A tyrosine on the last strand of the target, a DUF424 domain-containing protein from unclassified Candidatus Micrarchaeota, lay at the heart of the site. A 71-residue minibinder paired its first strand with that strand and set two helices alongside. All structures and effects described here were computed, and none was confirmed by experiment.

Target sequence: MKTTSARSDDMYLKLHEQGKDRVIALCDRELLGGIFKQGQLCLDLKKHRSFYEGELCTEEEAMPKLEGFASINAVGKKSISFLKKAGLLKGLGILIQGVPHAQVYRVKI

Starting binder: QEEIIITFDYDPPKFLKHLTPKELKKIYKAFKKYLKPFKRKNPKPDDAQATLLEQMLKQLRKYIKKKEKKQ

Predicted structure:
């Protein structure tokens, strides 16, 4: 099958179910296995590889998988951009050695 | 029940300062739940997620204490 999509930039997506909570991990394909540090913040995608290394998804494939999330951890410009398009994030995340990281939480109050 | 979306920035979300102590305690409890897996591991994870959650918990405790002091 031939694809011509400009959205061929894949992300790793892993769904973790903690009881009834759906925890989603998103990571740009090229960042997995990297270690990024700035100040007191450490984004260790080598130590935490199993949290992020799920299925490779296009944005189209990933969008329905966000349904019902309790939290999302996202790493990288592509993953952040995807969450902004989904209406779940307005900023650029927190930069750690130039790599944006965002955490999104759904909280009942 | 109302649901809100909380994202982490360099600055804590300003709307947290205007919430009631009851609302802040619900948010605190939710974040404590999310931090719990990191606290059970030895050594404790020092990744950005755990650090930012701990910082948020400290801010929430501060806001709750400040608001209850005004009672």
């Amino acid at each position: 099958m031939k694809t011509t999509s400009a959205r061929s930039d894949d992300m790793y997506l892993k769904l973790h179910e903690q009881g009834k909570d759906r925890v989603i991990a998103l990571c740009d394909r090229e960042l997995l296995g990297g270690i990024f540090k700035q100040g007191q913040l450490c984004l260790d995608l080598k130590k935490h590889r199993s949290f992020y290394e799920g299925e490779l998804c296009t944005e189209e494939e990933a969008m329905p998988k966000l349904e019902g999330f309790a939290s999302i951890n996202a790493v990288g410009k592509k993953s952040i951009s995807f969450l902004k398009k989904a209406g779940l994030l307005k900023g650029l995340g927190i930069l750690i050695q130039g790599v944006p990281h965002a955490q999104v939480y759904r909280v009942k109050i | 029940q109302e649901e809100i979306i909380i994202t982490f920035d360099y600055d804590p979300p300003k709307f947290l300062k205007h919430l009631t102590p009851k609302e802040l305690k619900k948010i605190y409890k939710a974040f404590k739940k999310y931090l719990k897996p990191f606290k059970r591991k030895n050594p404790k994870p020092d990744d950005a997620q755990a650090t930012l959650l701990e910082q948020m918990l400290k801010q929430l405790r501060k806001y709750i204490k400040k608001k209850e002091k005004k009672q």

Each trial was compared with the baseline, the best design up to that point.

## Trial 1: E2K, I5E, D47N and L53E

Binder E2 made a backbone hydrogen bond with target I109, I5 lay against F69 and R106, D47 hydrogen-bonded to H48, and L53 rested on Y105. Compared with the baseline, the binder carrying all four mutations showed a loss of predicted affinity. It could not be placed reliably. Charges at two hydrophobic contacts may have been costly, but no mutation was tested alone.

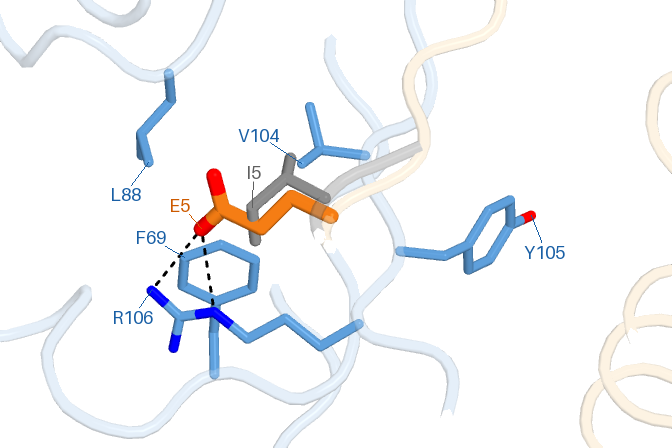
I5E is shown near target F69 and R106, with the old side chain gray, the new one orange and target residues blue. Each close-up shows one of several predicted models, with close polar atoms joined by dashes; the text counts only contacts that most of the models share.

## Trial 2: L53I

Binder L53, in the third helix, touched target Y105. For L53I, the binding prediction improved, and the mutation was kept. Isoleucine touched the same tyrosine, so its branched shape may simply have fitted the ring better.

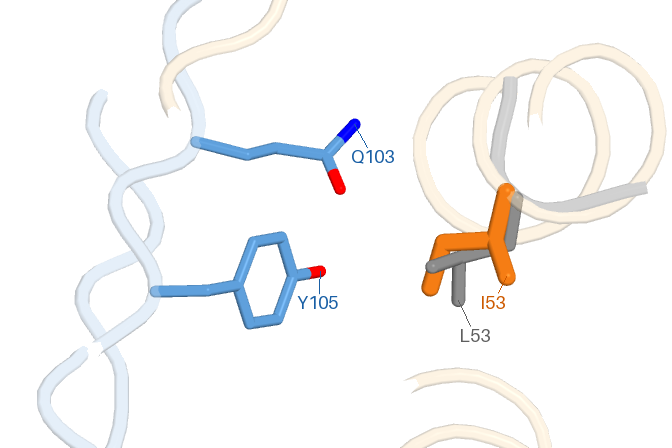
L53I is shown with target Q103 and Y105.

## Trial 3: E2R

Binder E2 met target I109 through its backbone. E2R seemed to enhance predicted affinity and joined the baseline. Arginine kept the hydrogen bond and also lay against I109, while binder A48 gained contact with target L41. The arginine's hydrocarbon stem probably helped cover the isoleucine.

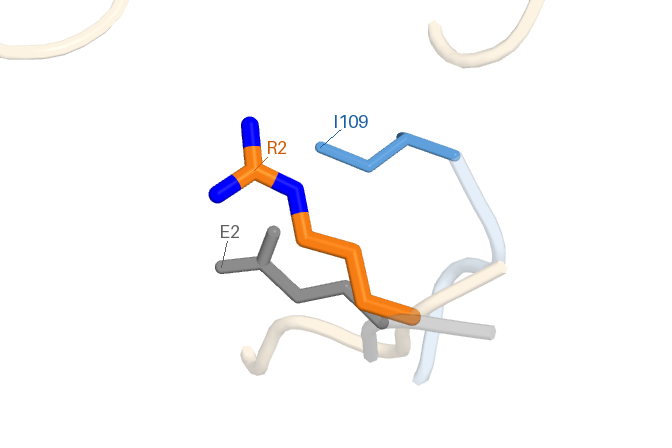
E2R is shown beside target I109.

## Trial 4: I27E

Binder I27, in the second helix, also rested against target I109. When I27E was introduced, predicted affinity fell sharply. No dependable binding arrangement emerged, plausibly because a carboxylate is costly to bury against a hydrocarbon side chain.

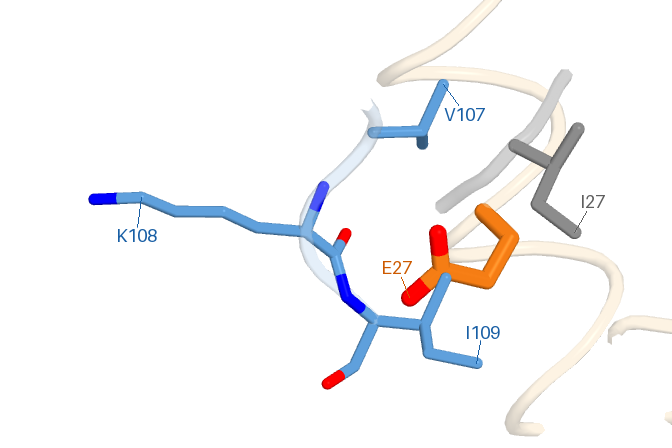
I27E, overlaid on the earlier design's pose, is shown with target V107, K108 and I109.

## Trial 5: F31M

Binder F31 leaned on target Y105. Relative to the baseline, the F31M binder showed essentially no change in predicted affinity, and phenylalanine stayed. Methionine maintained the contact, suggesting that a sizeable nonpolar side chain could serve without a ring.

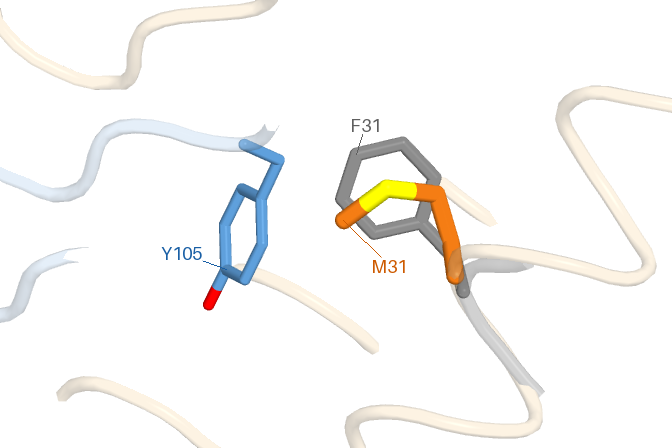
F31M is shown with target Y105.

## Trial 6: I6T

Binder I6 paired its backbone with target Y105. The binding prediction for I6T was weaker, and the mutation was dropped. Threonine only grazed target Q103, V104 and Y105, and the backbone bonds from binder positions 6 and 8 disappeared. The smaller, more polar side chain apparently loosened the strand pairing.

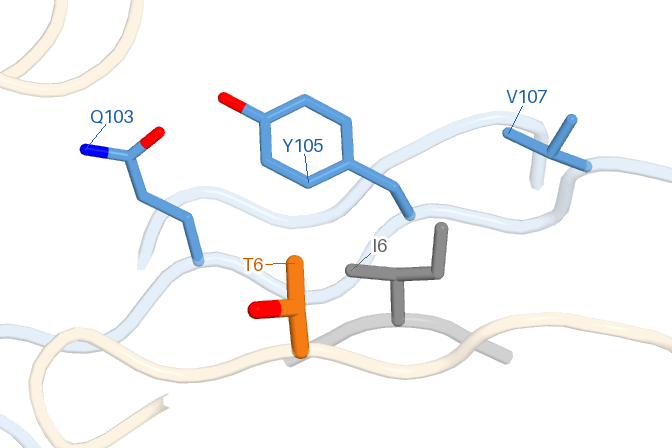
I6T is shown with target Q103, Y105 and V107.

## Trial 7: Q49T

Binder Q49, in the third helix, hydrogen-bonded to target N73 and Y105 and touched Q103. Q49T appeared to raise predicted affinity and was carried forward. Threonine bonded to N73 and H101 and still touched Q103, while binder P43 settled against target H16, S50 and F51. A shorter polar side chain may have let the neighbouring loop approach.

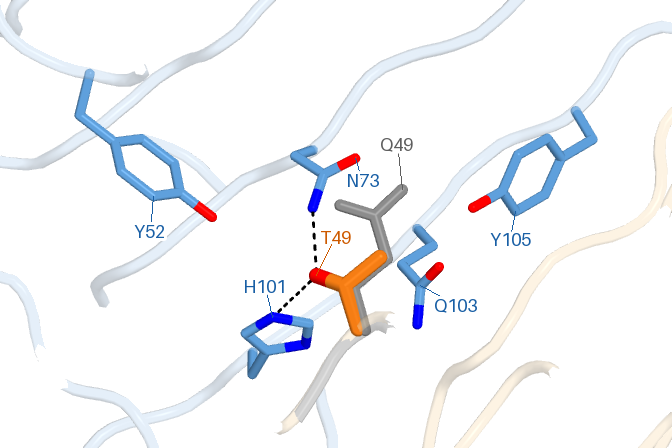
Q49T is shown with target Y52, N73, H101, Q103 and Y105.

## Trial 8: I4V

Binder I4 paired with the backbone of target V107 and touched V107 and I109. With I4V in place, predicted affinity held about level, and the baseline stood. Valine lost side-chain contact with V107 but kept the pairing and I109, which apparently sufficed.

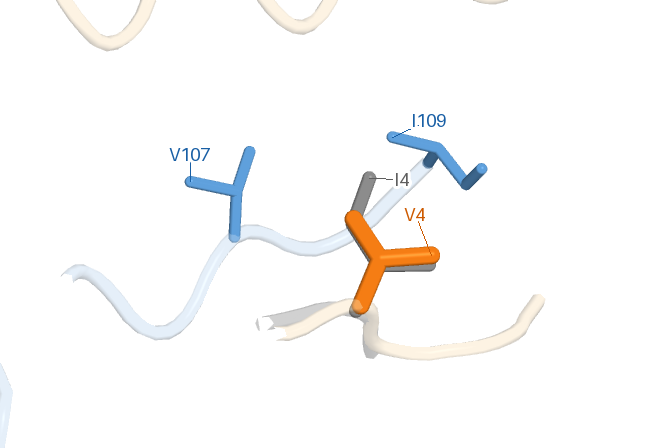
I4V is shown with target V107 and I109.

## Trial 9: F38Y, N42G and T51M

Binder F38 and N42 had no lasting target contact, while T51 touched target L41. Against the baseline, the triple mutant showed a gain in predicted affinity, and all three mutations were kept. Y38 and G42 still made no stable contact, but M51 reached target Q40 as well as L41. The backbones of binder K33 and D46 bonded to target Q18 and Y52, respectively. Methionine's reach or a loop reshaped by glycine could have helped, but their effects were not separated.

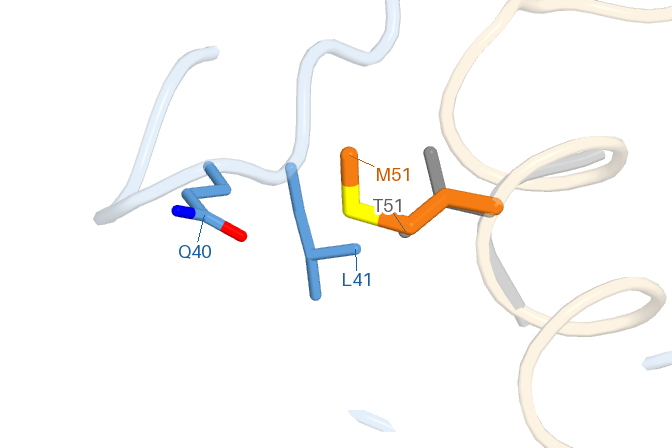
T51M is shown with target Q40 and L41.

## Trial 10: I4V

In this baseline, binder I4 paired with target V107 and touched I109. The binding prediction for I4V was about unchanged, so isoleucine remained. Valine reproduced both contacts, suggesting that the extra carbon mattered little.

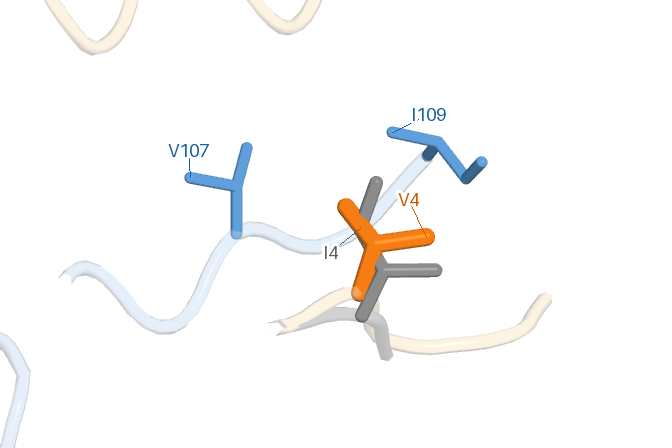
I4V is shown beside target V107 and I109.

## Trial 11: P43E

Binder P43, in a loop, lay against target H16, S50 and F51. P43E seemed to diminish predicted affinity and was discarded. Glutamate found no lasting partner, and binder Y34 and K44 lost contact with target S71 and H48, respectively. This partly aromatic patch probably preferred a nonpolar side chain.

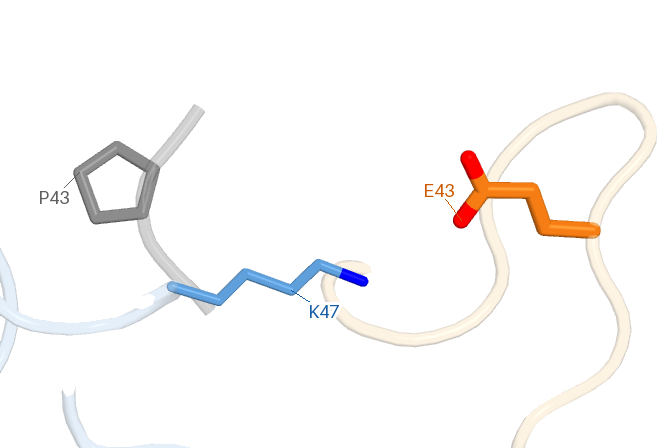
P43E is shown near target K47, with the old binder overlaid on the new pose.

## Trial 12: I4V, Y34F, P37I and P43F

Binder I4 contacted target V107 and I109, Y34 touched S71 and Y105, P37 only brushed Q18, and P43 lay against H16, S50 and F51. When all four mutations went in, predicted affinity rose, giving a new baseline.

V4 touched V107 and I109, F34 added A70, I37 settled on Q18, and F43 met H48 and F51. Binder Y38 now engaged target V23 and F51 and hydrogen-bonded to S71. Replacing a helix proline and enlarging the nonpolar surface may have seated the second helix better. I4V had been neutral alone, which pointed toward the other mutations without singling one out.

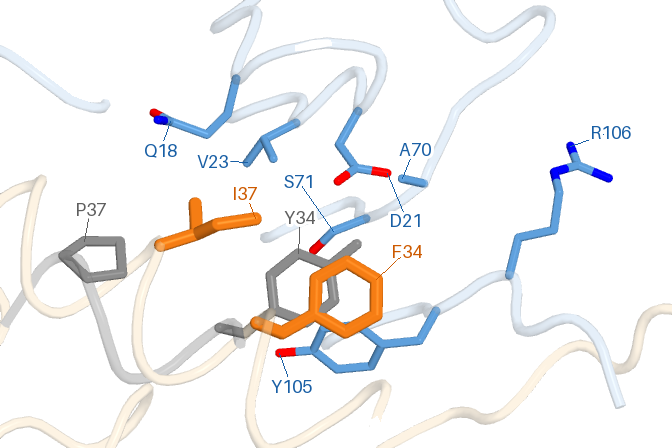
Y34F and P37I are shown with target Q18, D21, V23, A70, S71 and Y105.

## Trial 13: T7V, L19F and L52H

Binder T7 touched target L89 and V104, L19 touched I109, and L52 rested on L41 and I94. Compared with the baseline, this combination showed a loss of predicted affinity and was set aside. V7 retained only L89, F19 still met I109, and H52 had no stable contact. Losing leucine's hydrophobic contacts was a plausible cause, though this trial could not isolate it.

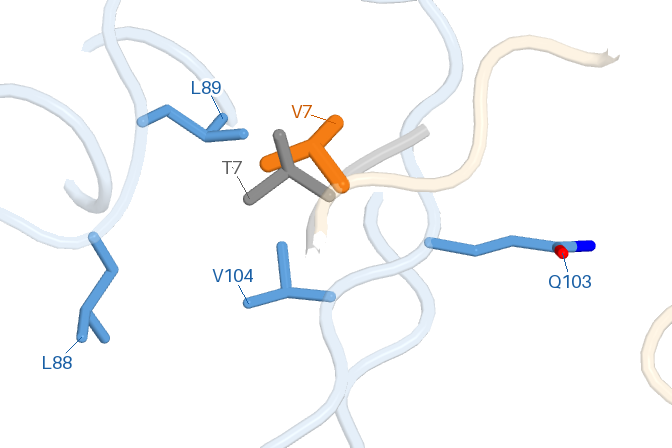
T7V is shown with target L88, L89, Q103 and V104.

## Trial 14: L52H

Binder L52, lying against target L41 and I94, was now mutated alone. For L52H, the binding prediction weakened, and leucine stayed. Histidine hydrogen-bonded to target Q103 but left both nonpolar partners, and binder K41 lost its hold on target H16. The polar bond apparently did not repay the lost packing.

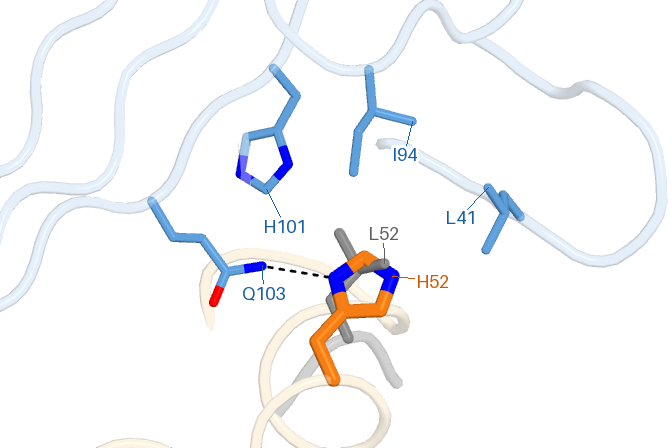
L52H is shown with target L41, I94, H101 and Q103.

## Trial 15: Q1E, R2V, M51I and L52A

Binder Q1 touched target K108, R2 paired with and covered I109, M51 touched Q40 and L41, and L52 touched L41 and I94. Together, the mutations seemed to diminish predicted affinity greatly, and none was kept. E1 only skimmed K108 and I109, V2 retained just the backbone bond, I51 lost Q40, and A52 merely grazed Q103. Binder Y10 gained contact with L41 and I94, but the accumulated loss of packing probably outweighed this.

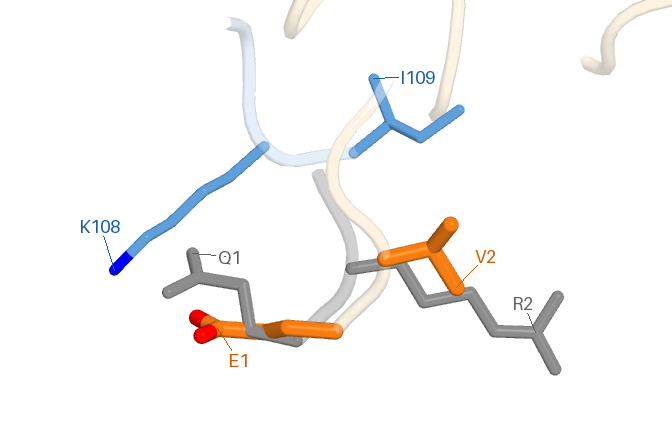
R2V and Q1E are shown with target K108 and I109.

## Trial 16: T7V

Binder T7 lay against target L89 and V104. With T7V alone, predicted affinity stayed about the same, and threonine was retained. The similarly shaped valine kept both contacts, suggesting that the hydroxyl was dispensable.

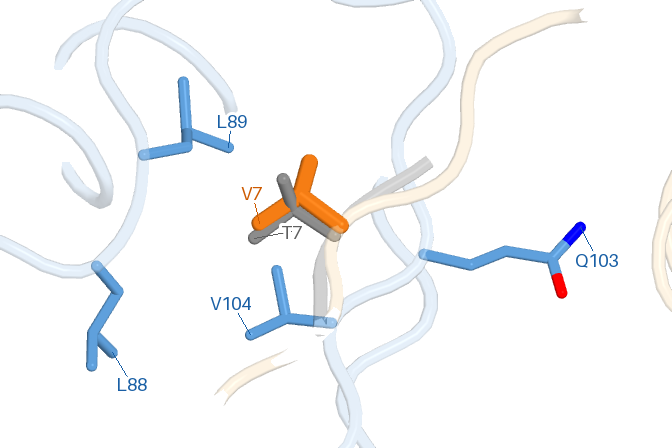
T7V is shown beside target L88, L89, Q103 and V104.

## The resulting design

The best design came from trial 12 and carried E2R, I4V, Y34F, P37I, F38Y, N42G, P43F, Q49T, T51M and L53I. Its interface was modelled with confidence, and its predicted binding was far better than that of the starting binder.

Final binder: QREVIITFDYDPPKFLKHLTPKELKKIYKAFKKFLKIYKRKGFKPDDATAMLIEQMLKQLRKYIKKKEKKQ

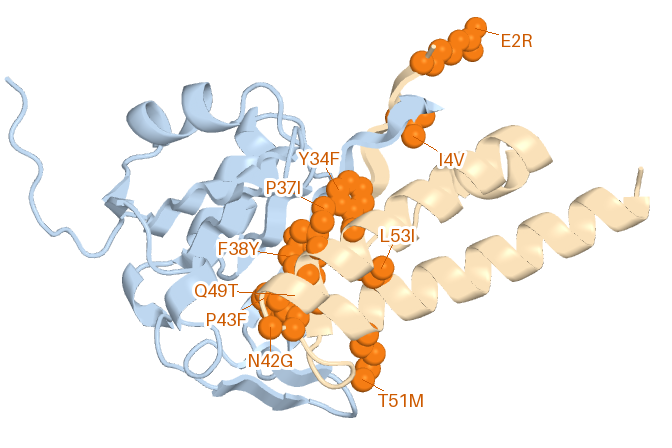
The final complex is shown with the target pale blue, the binder pale orange and side chains that differ from the start as orange spheres.

## What the predictions favored

The predictions favored unbroken backbone pairing of binder positions 2, 4, 6 and 8 with target I109, V107, Y105 and Q103. Position 6 preferred isoleucine to threonine, while 4 accepted isoleucine or valine and 7 threonine or valine. Target Y105 suited nonpolar cover from phenylalanine or methionine at binder position 31 and isoleucine at 53. Target I109 suited the long arginine at 2 and isoleucine at 27.

Beyond the strand, the models favored leucine at binder position 52 against target L41 and I94, and a short polar threonine at 49 near target N73. Aromatic residues at binder positions 34, 38 and 43, isoleucine at 37 and methionine at 51 extended the interface, though they were supported only in combination. The substitutions to avoid were those putting charged or polar groups on nonpolar contacts, notably glutamate at 27 or 43 and histidine at 52.